Mutating a minibinder against L-threonylcarbamoyladenylate synthase

The target is L-threonylcarbamoyladenylate synthase from the Terrabacteria group.

Target sequence: MFIDSHNQISKEKLRGKVIAYPTDTVFGIGAMIDDLEAINKIYKLKKRSSDKPLAILASKVEDILPYIEMPSEDIFNIMKKYWPGALTIIFKKKHSISSQVVSKIDTIAFRIPNNAITLNILEKTGPLATTSVNISGDNPINTYQEIDKLFGDKIDYLFVKNVNSSNISSTIIDVSDNHLKIVRQGEIKIL

Starting binder sequence: MKGLSPKEVYKYFALKMVDYDLENGLYKGEDISEESFLKEFKKLLEEGKFKEAKELYNKYIKK

Modelled complex:
């Protein structure tokens, strides 16, 4: 189904289903993080091992808090300073909730993307476990027309607006063991 | 969150996290009540004792 407004999507409509939507980097395929059926559709579509966890896009910090162990003050200030933005943070996952998020490891990765269309979608759906739209290769797909051509029969909702995304690589930090590690250095410099 | 100092940001989000966890039944304390835990946690936040507040959280909230 083609959609062009975040008002055409909801948690109820997305249950058991996947959405292709624009992000601040590339188009993504997303599922609600408590929806094992929908998450499994993403892994099958991408031919990706379920042992490789998906990054989670969220619209606000409050939506992240239920899934993580309490970070230190400096990590909350990094979140405030750099989000929305091209920063992925790997947190220690709250173990009491881990059975609802498909992951075999004790960490969870979040980003709040710097794109108003993306944020408006995430406000309607809550956090989405998300992967890039490609066929396991070097060339991400950046238009809804290309996505429809290649995946249209495997995607329940397709957001039919293209956004110009920057070629900014994201920075990835890991804070899961009570100290900050830079896993990948992108455009954002953590000072 | 505009206009908040780093300490005010931590107090806001740490308390939001505790409120959510208590609402979802994650309190595991046997020696003090949930109400007493929350009172002490808030006190540590107001005193700027954030390391101690996090240690108290880890002691009484299910991981």
């Amino acid at each position: 189904m083609f959609i062009d407004s975040h008002n055409q999507i909801s948690k109820e409509k997305l249950r058991g289903k996947v959405i292709a939507y624009p992000t601040d980097t590339v188009f993504g395929i997303g599922a609600m993080i408590d929806d094992l059926e929908a998450i499994n559709k993403i892994y099958k579509l991408k031919k990706r091992s379920s042992d490789k966890p998906l990054a989670i896009l969220a619209s606000k910090v409050e939506d992240i808090l239920p899934y993580i162990e309490m970070p230190s003050e400096d990590i909350f200030n990094i979140m405030k300073k750099y989000w929305p933005g091209a920063l992925t943070i790997i947190f220690k996952k709250k173990h009491s909730i881990s059975s609802q998020v498909v992951s075999k490891i004790d960490t969870i990765a979040f980003r709040i993307p710097n794109n108003a269309i993306t944020l408006n979608i995430l406000e309607k759906t809550g956090p989405l476990a998300t992967t890039s739209v490609n066929i396991s290769g070097d060339n991400p797909i950046n238009t809804y027309q290309e996505i429809d051509k290649l995946f249209g029969d495997k995607i329940d909702y397709l957001f039919v607006k293209n956004v110009n995304s920057s070629n900014i690589s994201s920075t990835i930090i890991d804070v899961s063991d009570n100290h900050l590690k830079i896993v990948r250095q992108g455009e954002i410099k953590i000072l | 969150m505009k206009g908040l100092s780093p300490k005010e940001v931590y107090k806001y989000f740490a308390l939001k996290m505790v409120d959510y966890d208590l609402e979802n039944g994650l309190y595991k304390g046997e020696d003090i009540s949930e109400e007493s835990f929350l009172k002490e946690f808030k006190k540590l936040l107001e005193e700027g004792k954030f390391k101690e507040a996090k240690e108290l959280y880890n002691k009484y909230i299910k991981k």

All complexes here are modeled, and all binding outcomes are predictions drawn from those models rather than measurements.

Mutant 1. Pro6 to Leu, Phe13 to Leu and Lys63 to Asn: predicted unfavorable against the starting binder, the first parent sequence. In the binder's first helix, Leu6 adds target Lys80 to its contact with Asn77, and Leu13 adds target Leu65. Asn63, at the binder's tail, gains target Glu69 and a backbone hydrogen bond to His95. However, binder Tyr10 loses target Ser72, and binder Phe41 loses target Met70. Those losses may outweigh the gains, and the parent sequence stays.

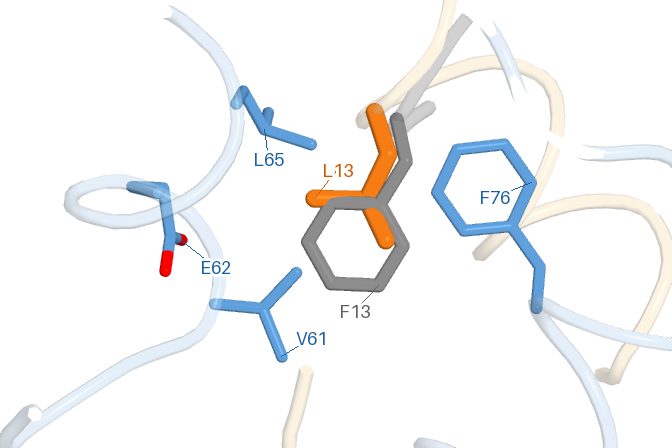
Phe13 to Leu beside target Val61, Glu62, Leu65 and Phe76, with the old side chain gray, the new one orange and target residues blue. Throughout, dashed lines are the polar contacts of just the one model drawn; the text counts only contacts that most of the models share.

Mutant 2. Annotation for Pro6 to Gln, Tyr10 to Trp and Lys54 to Ser: predicted affinity-reducing. Gln6 still meets target Asn77. Trp10 forms a hydrogen bond to target Glu73 but gives up Ser72. In the binder's third helix, Ser54 loses the contact that lysine makes with target Met70. The long hydrocarbon stem of lysine can cover a nonpolar neighbor, so shortening it is one plausible cost. None of these mutations is kept.

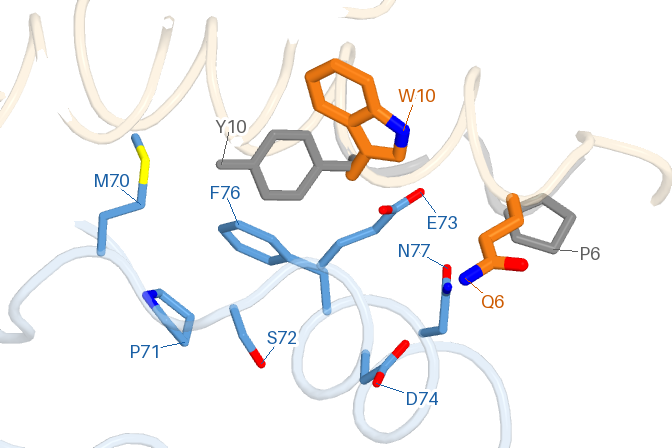
Tyr10 to Trp and Pro6 to Gln, with target Ser72, Glu73, Phe76 and Asn77.

Mutant 3. Carrying Tyr10 to Phe and Lys63 to Gln, the binder is predicted to bind more strongly than the parent sequence. Without the hydroxyl, Phe10 keeps target Ser72, Glu73 and Phe76 and also reaches Met70. Gln63 retains the backbone hydrogen bond to target Ser96, adds one to His95 and lies against Glu69. Either the wider nonpolar contact or the better anchored tail could be responsible. Both mutations enter the parent sequence.

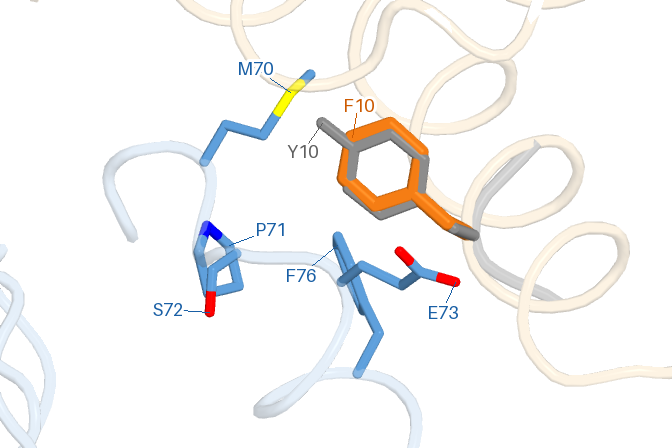
Tyr10 to Phe, with target Met70, Ser72, Glu73 and Phe76.

Mutant 4. Here is the call for Ala14 to Leu, Met17 to Trp and Tyr20 to Leu: predicted binding is sharply down. The model cannot place this binder reliably, so there are no new contacts to read. In the parent sequence, these first-helix residues meet target Met70 (Ala14), Leu65, Ile68 and Met70 (Met17), and Pro66 (Tyr20). Enlarging both alanine and flexible methionine may overfill the space around target Met70. The mutant is dropped.

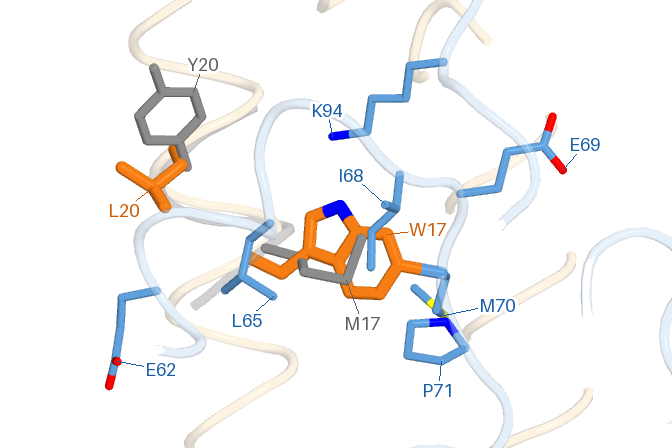
Met17 to Trp and Tyr20 to Leu, with target Leu65, Ile68, Met70 and Lys94.

Mutant 5. Per the model, binding after Met1 to Ile, Lys2 to Gln and Met17 to Gly moves far downward relative to the parent sequence, which stays. Ile1 loses methionine's hold on target Lys80, and position 2 has no lasting contact either way. Gly17 only grazes target Leu65 and leaves Ile68 and Met70, while binder Lys54 also loses Met70. Glycine probably uncovers this hydrophobic patch and may loosen the binder's helix too.

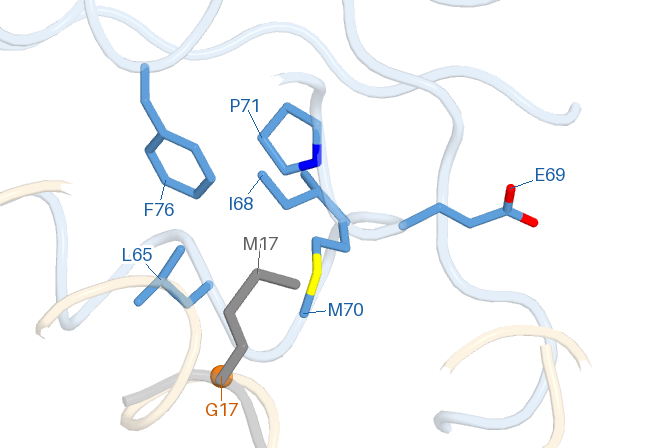
Met17 to Gly, with target Leu65, Ile68 and Met70.

Mutant 6. In the variant with Val9 to Phe, Tyr20 to His and Phe50 to Ala, the predicted interaction with the target is strengthened. Phe9 keeps target Phe76 and Lys80 and trades polar Asn77 for nonpolar Met79, a suitable partner for an aromatic ring. His20 still rests on target Pro66, and Ala50, in the third helix, still meets Glu73 with much less bulk. Binder Lys54 gains target Pro71, although binder Pro6 and Tyr12 lose hydrogen bonds and Phe10 loses target Ser72. All three mutations are carried forward, with none tested alone.

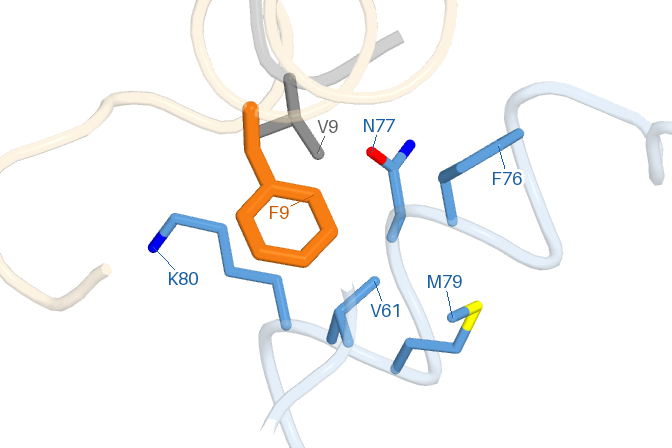
Val9 to Phe, with target Phe76, Asn77, Met79 and Lys80.

Mutant 7. Ala14 to Ile and Gln63 to Arg against the target: predicted unfavorable. Ile14 reaches target Phe76 as well as Met70, and Arg63 forms a salt bridge with target Glu69. The tail, however, loses its backbone hydrogen bond to target His95 and part of its bonding to Ser96. An exposed salt bridge may be poor compensation, or branched isoleucine may crowd a site suited to alanine. The parent sequence is unchanged.

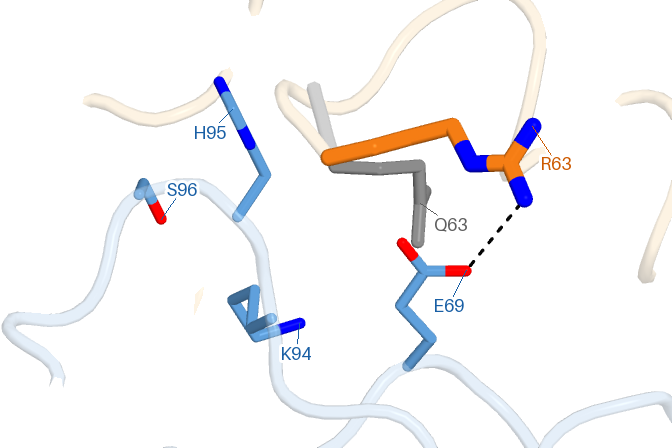
Gln63 to Arg, with target Glu69, His95 and Ser96.

Mutant 8. Annotation for Ala50 to Gly and Lys62 to Ala: predicted roughly affinity-neutral. Gly50 only brushes target Glu73. In the tail, Ala62 loses the hydrogen bond to target Ser96 and just reaches Glu69, while binder Leu26 leaves target Ile97. These contacts appear dispensable here, unless opposing effects cancel. With no clear gain, neither mutation is adopted.

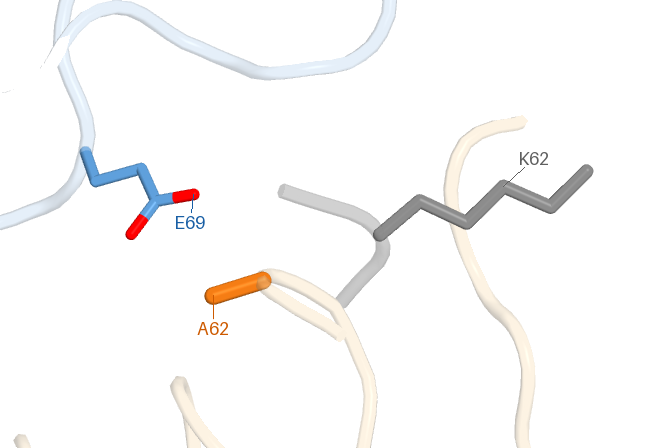
Lys62 to Ala near target Glu69, with the old binder laid onto the new pose.

Mutant 9. Carrying Phe10 to Tyr, Phe13 to Ala and Glu46 to Lys, the binder is expected to bind more strongly than the parent sequence. Tyr10 keeps target Glu73 and Phe76, and position 46, in the second helix, makes no steady contact before or after. Ala13 gives up target Val61, Glu62 and Leu65, retaining Phe76. Meanwhile, binder Phe9 trades target Met79 for Val61, and binder Tyr12 regains its hydrogen bond to target Glu62. Removing the ring at 13 may let these neighbors settle in, though no mutation is isolated. This becomes the parent sequence.

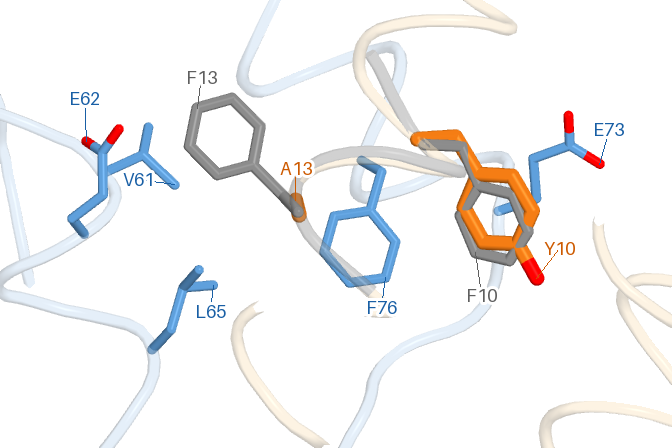
Phe13 to Ala and Phe10 to Tyr, with target Val61, Glu62, Leu65, Glu73 and Phe76.

Mutant 10. The call for Tyr10 to Asp, Ala50 to His and Ile61 to Trp is that computed binding is steeply down. No trustworthy complex emerges. In the parent sequence, Tyr10 covers target Glu73 and Phe76, Ala50 adjoins Glu73, and Ile61 in the tail skims Lys94. Aspartate would remove an aromatic surface and put negative charge near target Glu73, a likely penalty, while the other mutations add bulk. All three are discarded.

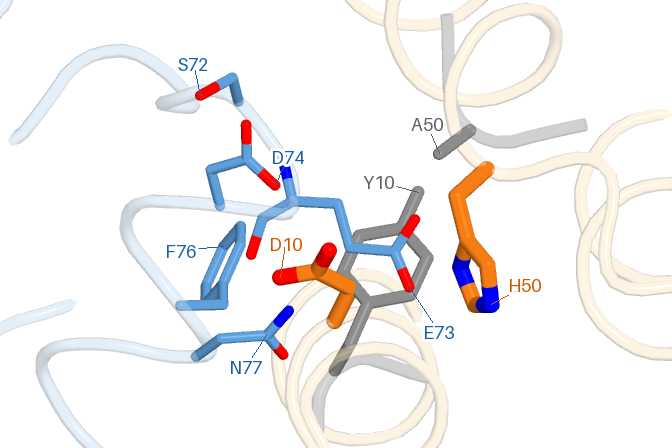
Tyr10 to Asp and Ala50 to His, laid onto the parent sequence's pose, with target Glu73 and Phe76.

Mutant 11. Per the model, Pro6 to Lys, Met17 to Trp and Ala50 to Lys move binding far downward from the parent sequence, which is retained. Again the binder has no dependable placement. Pro6 is only marginally in contact with target Asn77, and lysine at 50 could in principle complement Glu73. Met17, though, fits among target Leu65, Ile68, Met70 and Phe76. Trp17 is shared with mutant 4, so its rigid bulk is the leading suspect.

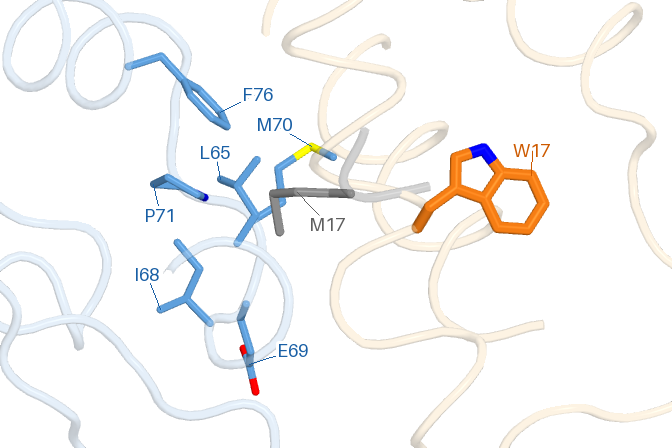
Met17 to Trp, laid onto the parent sequence's pose, with target Leu65, Ile68, Met70 and Phe76.

Mutant 12. In the variant with Phe9 to Tyr, Lys16 to Glu and Ala50 to Ser, the modeled interaction is weakened. Tyr9 keeps target Phe76 and Lys80 but loses Val61, perhaps because its hydroxyl suits that nonpolar surface poorly. Glu16, in the first helix, makes fuller contact with target Leu65, and Ser50 adds a hydrogen bond to Glu73. These gains do not rescue the combination, and the parent sequence stands.

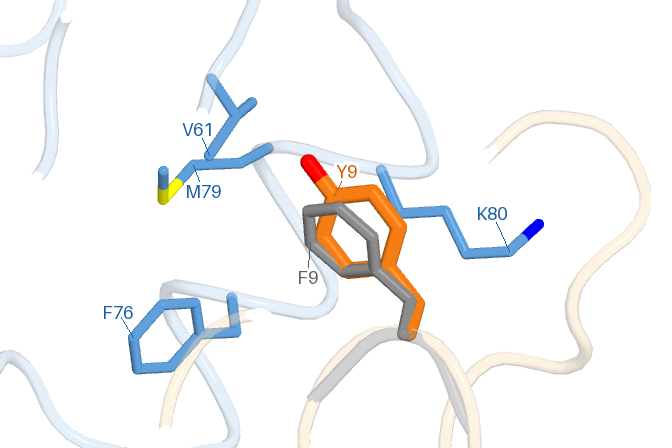
Phe9 to Tyr, with target Val61, Phe76 and Lys80.

Mutant 13. Ala13 to Val and Lys54 to Val against the target: predicted highly unfavorable. Val13 adds target Val61 and Leu65, while Val54 keeps Met70 but loses Pro71. The contacts alone do not explain so large a drop. Valine branches close to the backbone and favors helices less than alanine or lysine, so it may strain both binder helices. Neither mutation is kept.

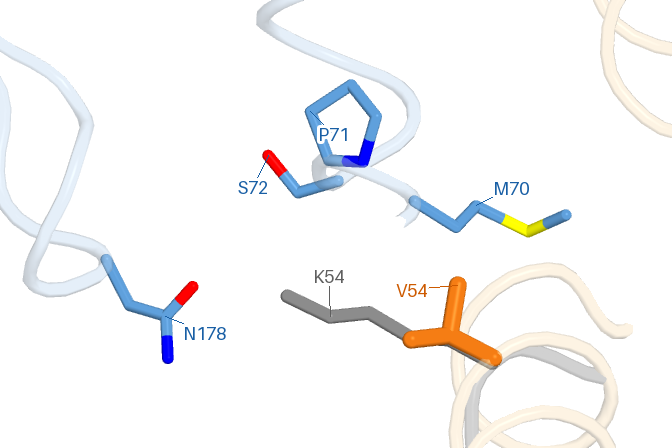
Lys54 to Val, with target Met70 and Pro71.

Mutant 14. Annotation for Tyr10 to Val, Lys16 to Val and Asp21 to Asn: predicted affinity-reducing. Val10 still meets target Glu73 and Phe76, with a smaller surface, and Val16 rests against Leu65. Neutral Asn21, in the first helix, loses the salt bridge to target Lys94. Binder Tyr57 also loses its hydrogen bond to that lysine, while binder Lys62 switches its bond from target Ser96 to Lys94. The missing charge pair and the missing ring are both plausible costs. The parent sequence stays.

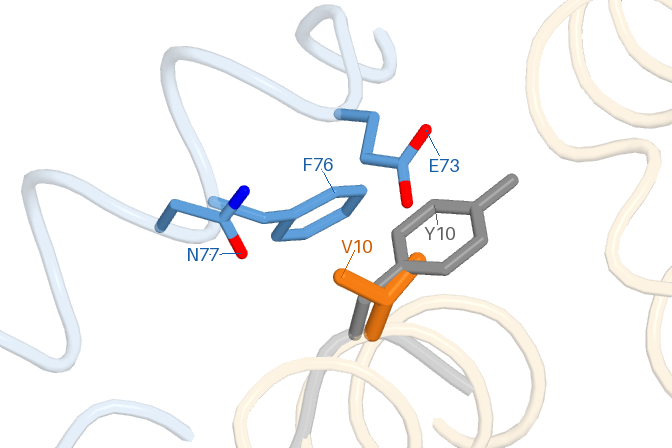
Tyr10 to Val, with target Glu73, Phe76 and Asn77.

Mutant 15. Carrying Ser5 to Phe and Lys62 to Arg, the binder is predicted to be weaker than the parent sequence. Phe5, just before the first helix, loses serine's faint contact with target Lys80. Arg62 loses the hydrogen bond to target Ser96. Mutant 8 tolerates losing that bond, so the contacts offer little explanation, though removing a serine that could cap the helix may matter. The mutant is set aside.

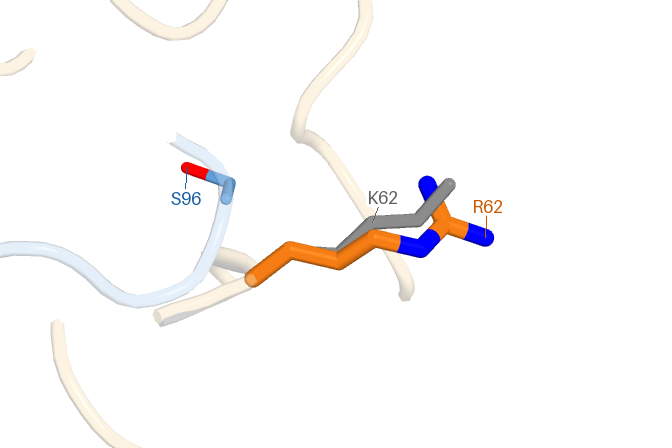
Lys62 to Arg, with target Ser96.

Mutant 16. For Ala50 to Asp and Gln63 to His, the call is that predicted binding is far down. Asp50 puts a negative charge close to target Glu73. His63 keeps target Glu69 and the backbone pairing with His95 and Ser96, but loses a further bond to Ser96. Binder Lys7 gains target Glu73, whereas binder Met17 loses Phe76, Lys54 loses Met70 and Lys62 loses its bond to Ser96. Charge repulsion may be shifting the binder, and the parent sequence is retained.

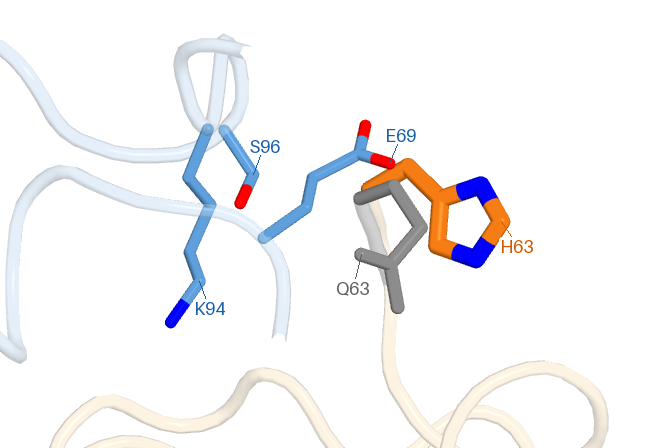
Gln63 to His, with target Glu69, Lys94 and Ser96.

The best design is mutant 9, predicted to bind far better than the start, with a confidently modeled interface. It carries Val9 to Phe, Phe13 to Ala, Tyr20 to His, Glu46 to Lys, Phe50 to Ala and Lys63 to Gln, with tyrosine restored at position 10.

Final binder sequence: MKGLSPKEFYKYAALKMVDHDLENGLYKGEDISEESFLKEFKKLLKEGKAKEAKELYNKYIKQ

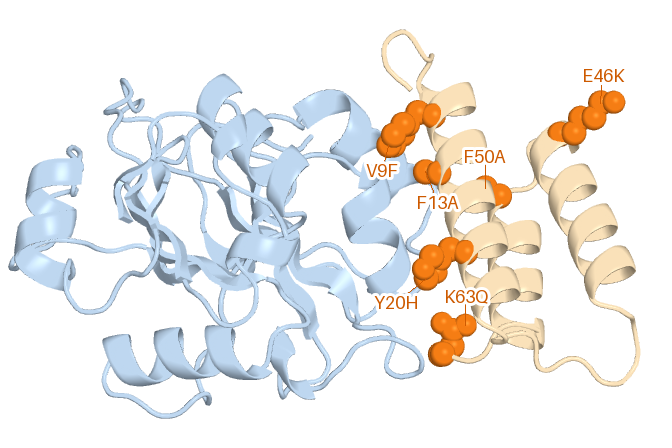
The whole final complex, with the target pale blue, the binder pale orange and side chains that differ from the start as orange spheres.

The predictions favor a binder whose first helix covers the target's nonpolar surface at Val61, Leu65, Ile68, Met70 and Phe76. That means phenylalanine at binder position 9, tyrosine or phenylalanine at 10, small alanines at 13 and 14, and flexible methionine at 17. In the third helix, they favor a small residue at 50 beside target Glu73 and long lysine at 54 over target Met70 and Pro71. Polar anchors complete the interface: binder Tyr12 to target Glu62, binder Asp21 and Tyr57 to target Lys94, and binder Gln63 along the backbone of target His95 and Ser96.

Because the mutations come in groups, these preferences are inferences. The predictions argue against tryptophan or glycine at binder position 17, acidic residues facing target Glu73, branched residues at 13 and 14, and a shortened side chain at 54. Added contacts alone do not reliably improve predicted binding, and leaving room for neighboring side chains may matter more.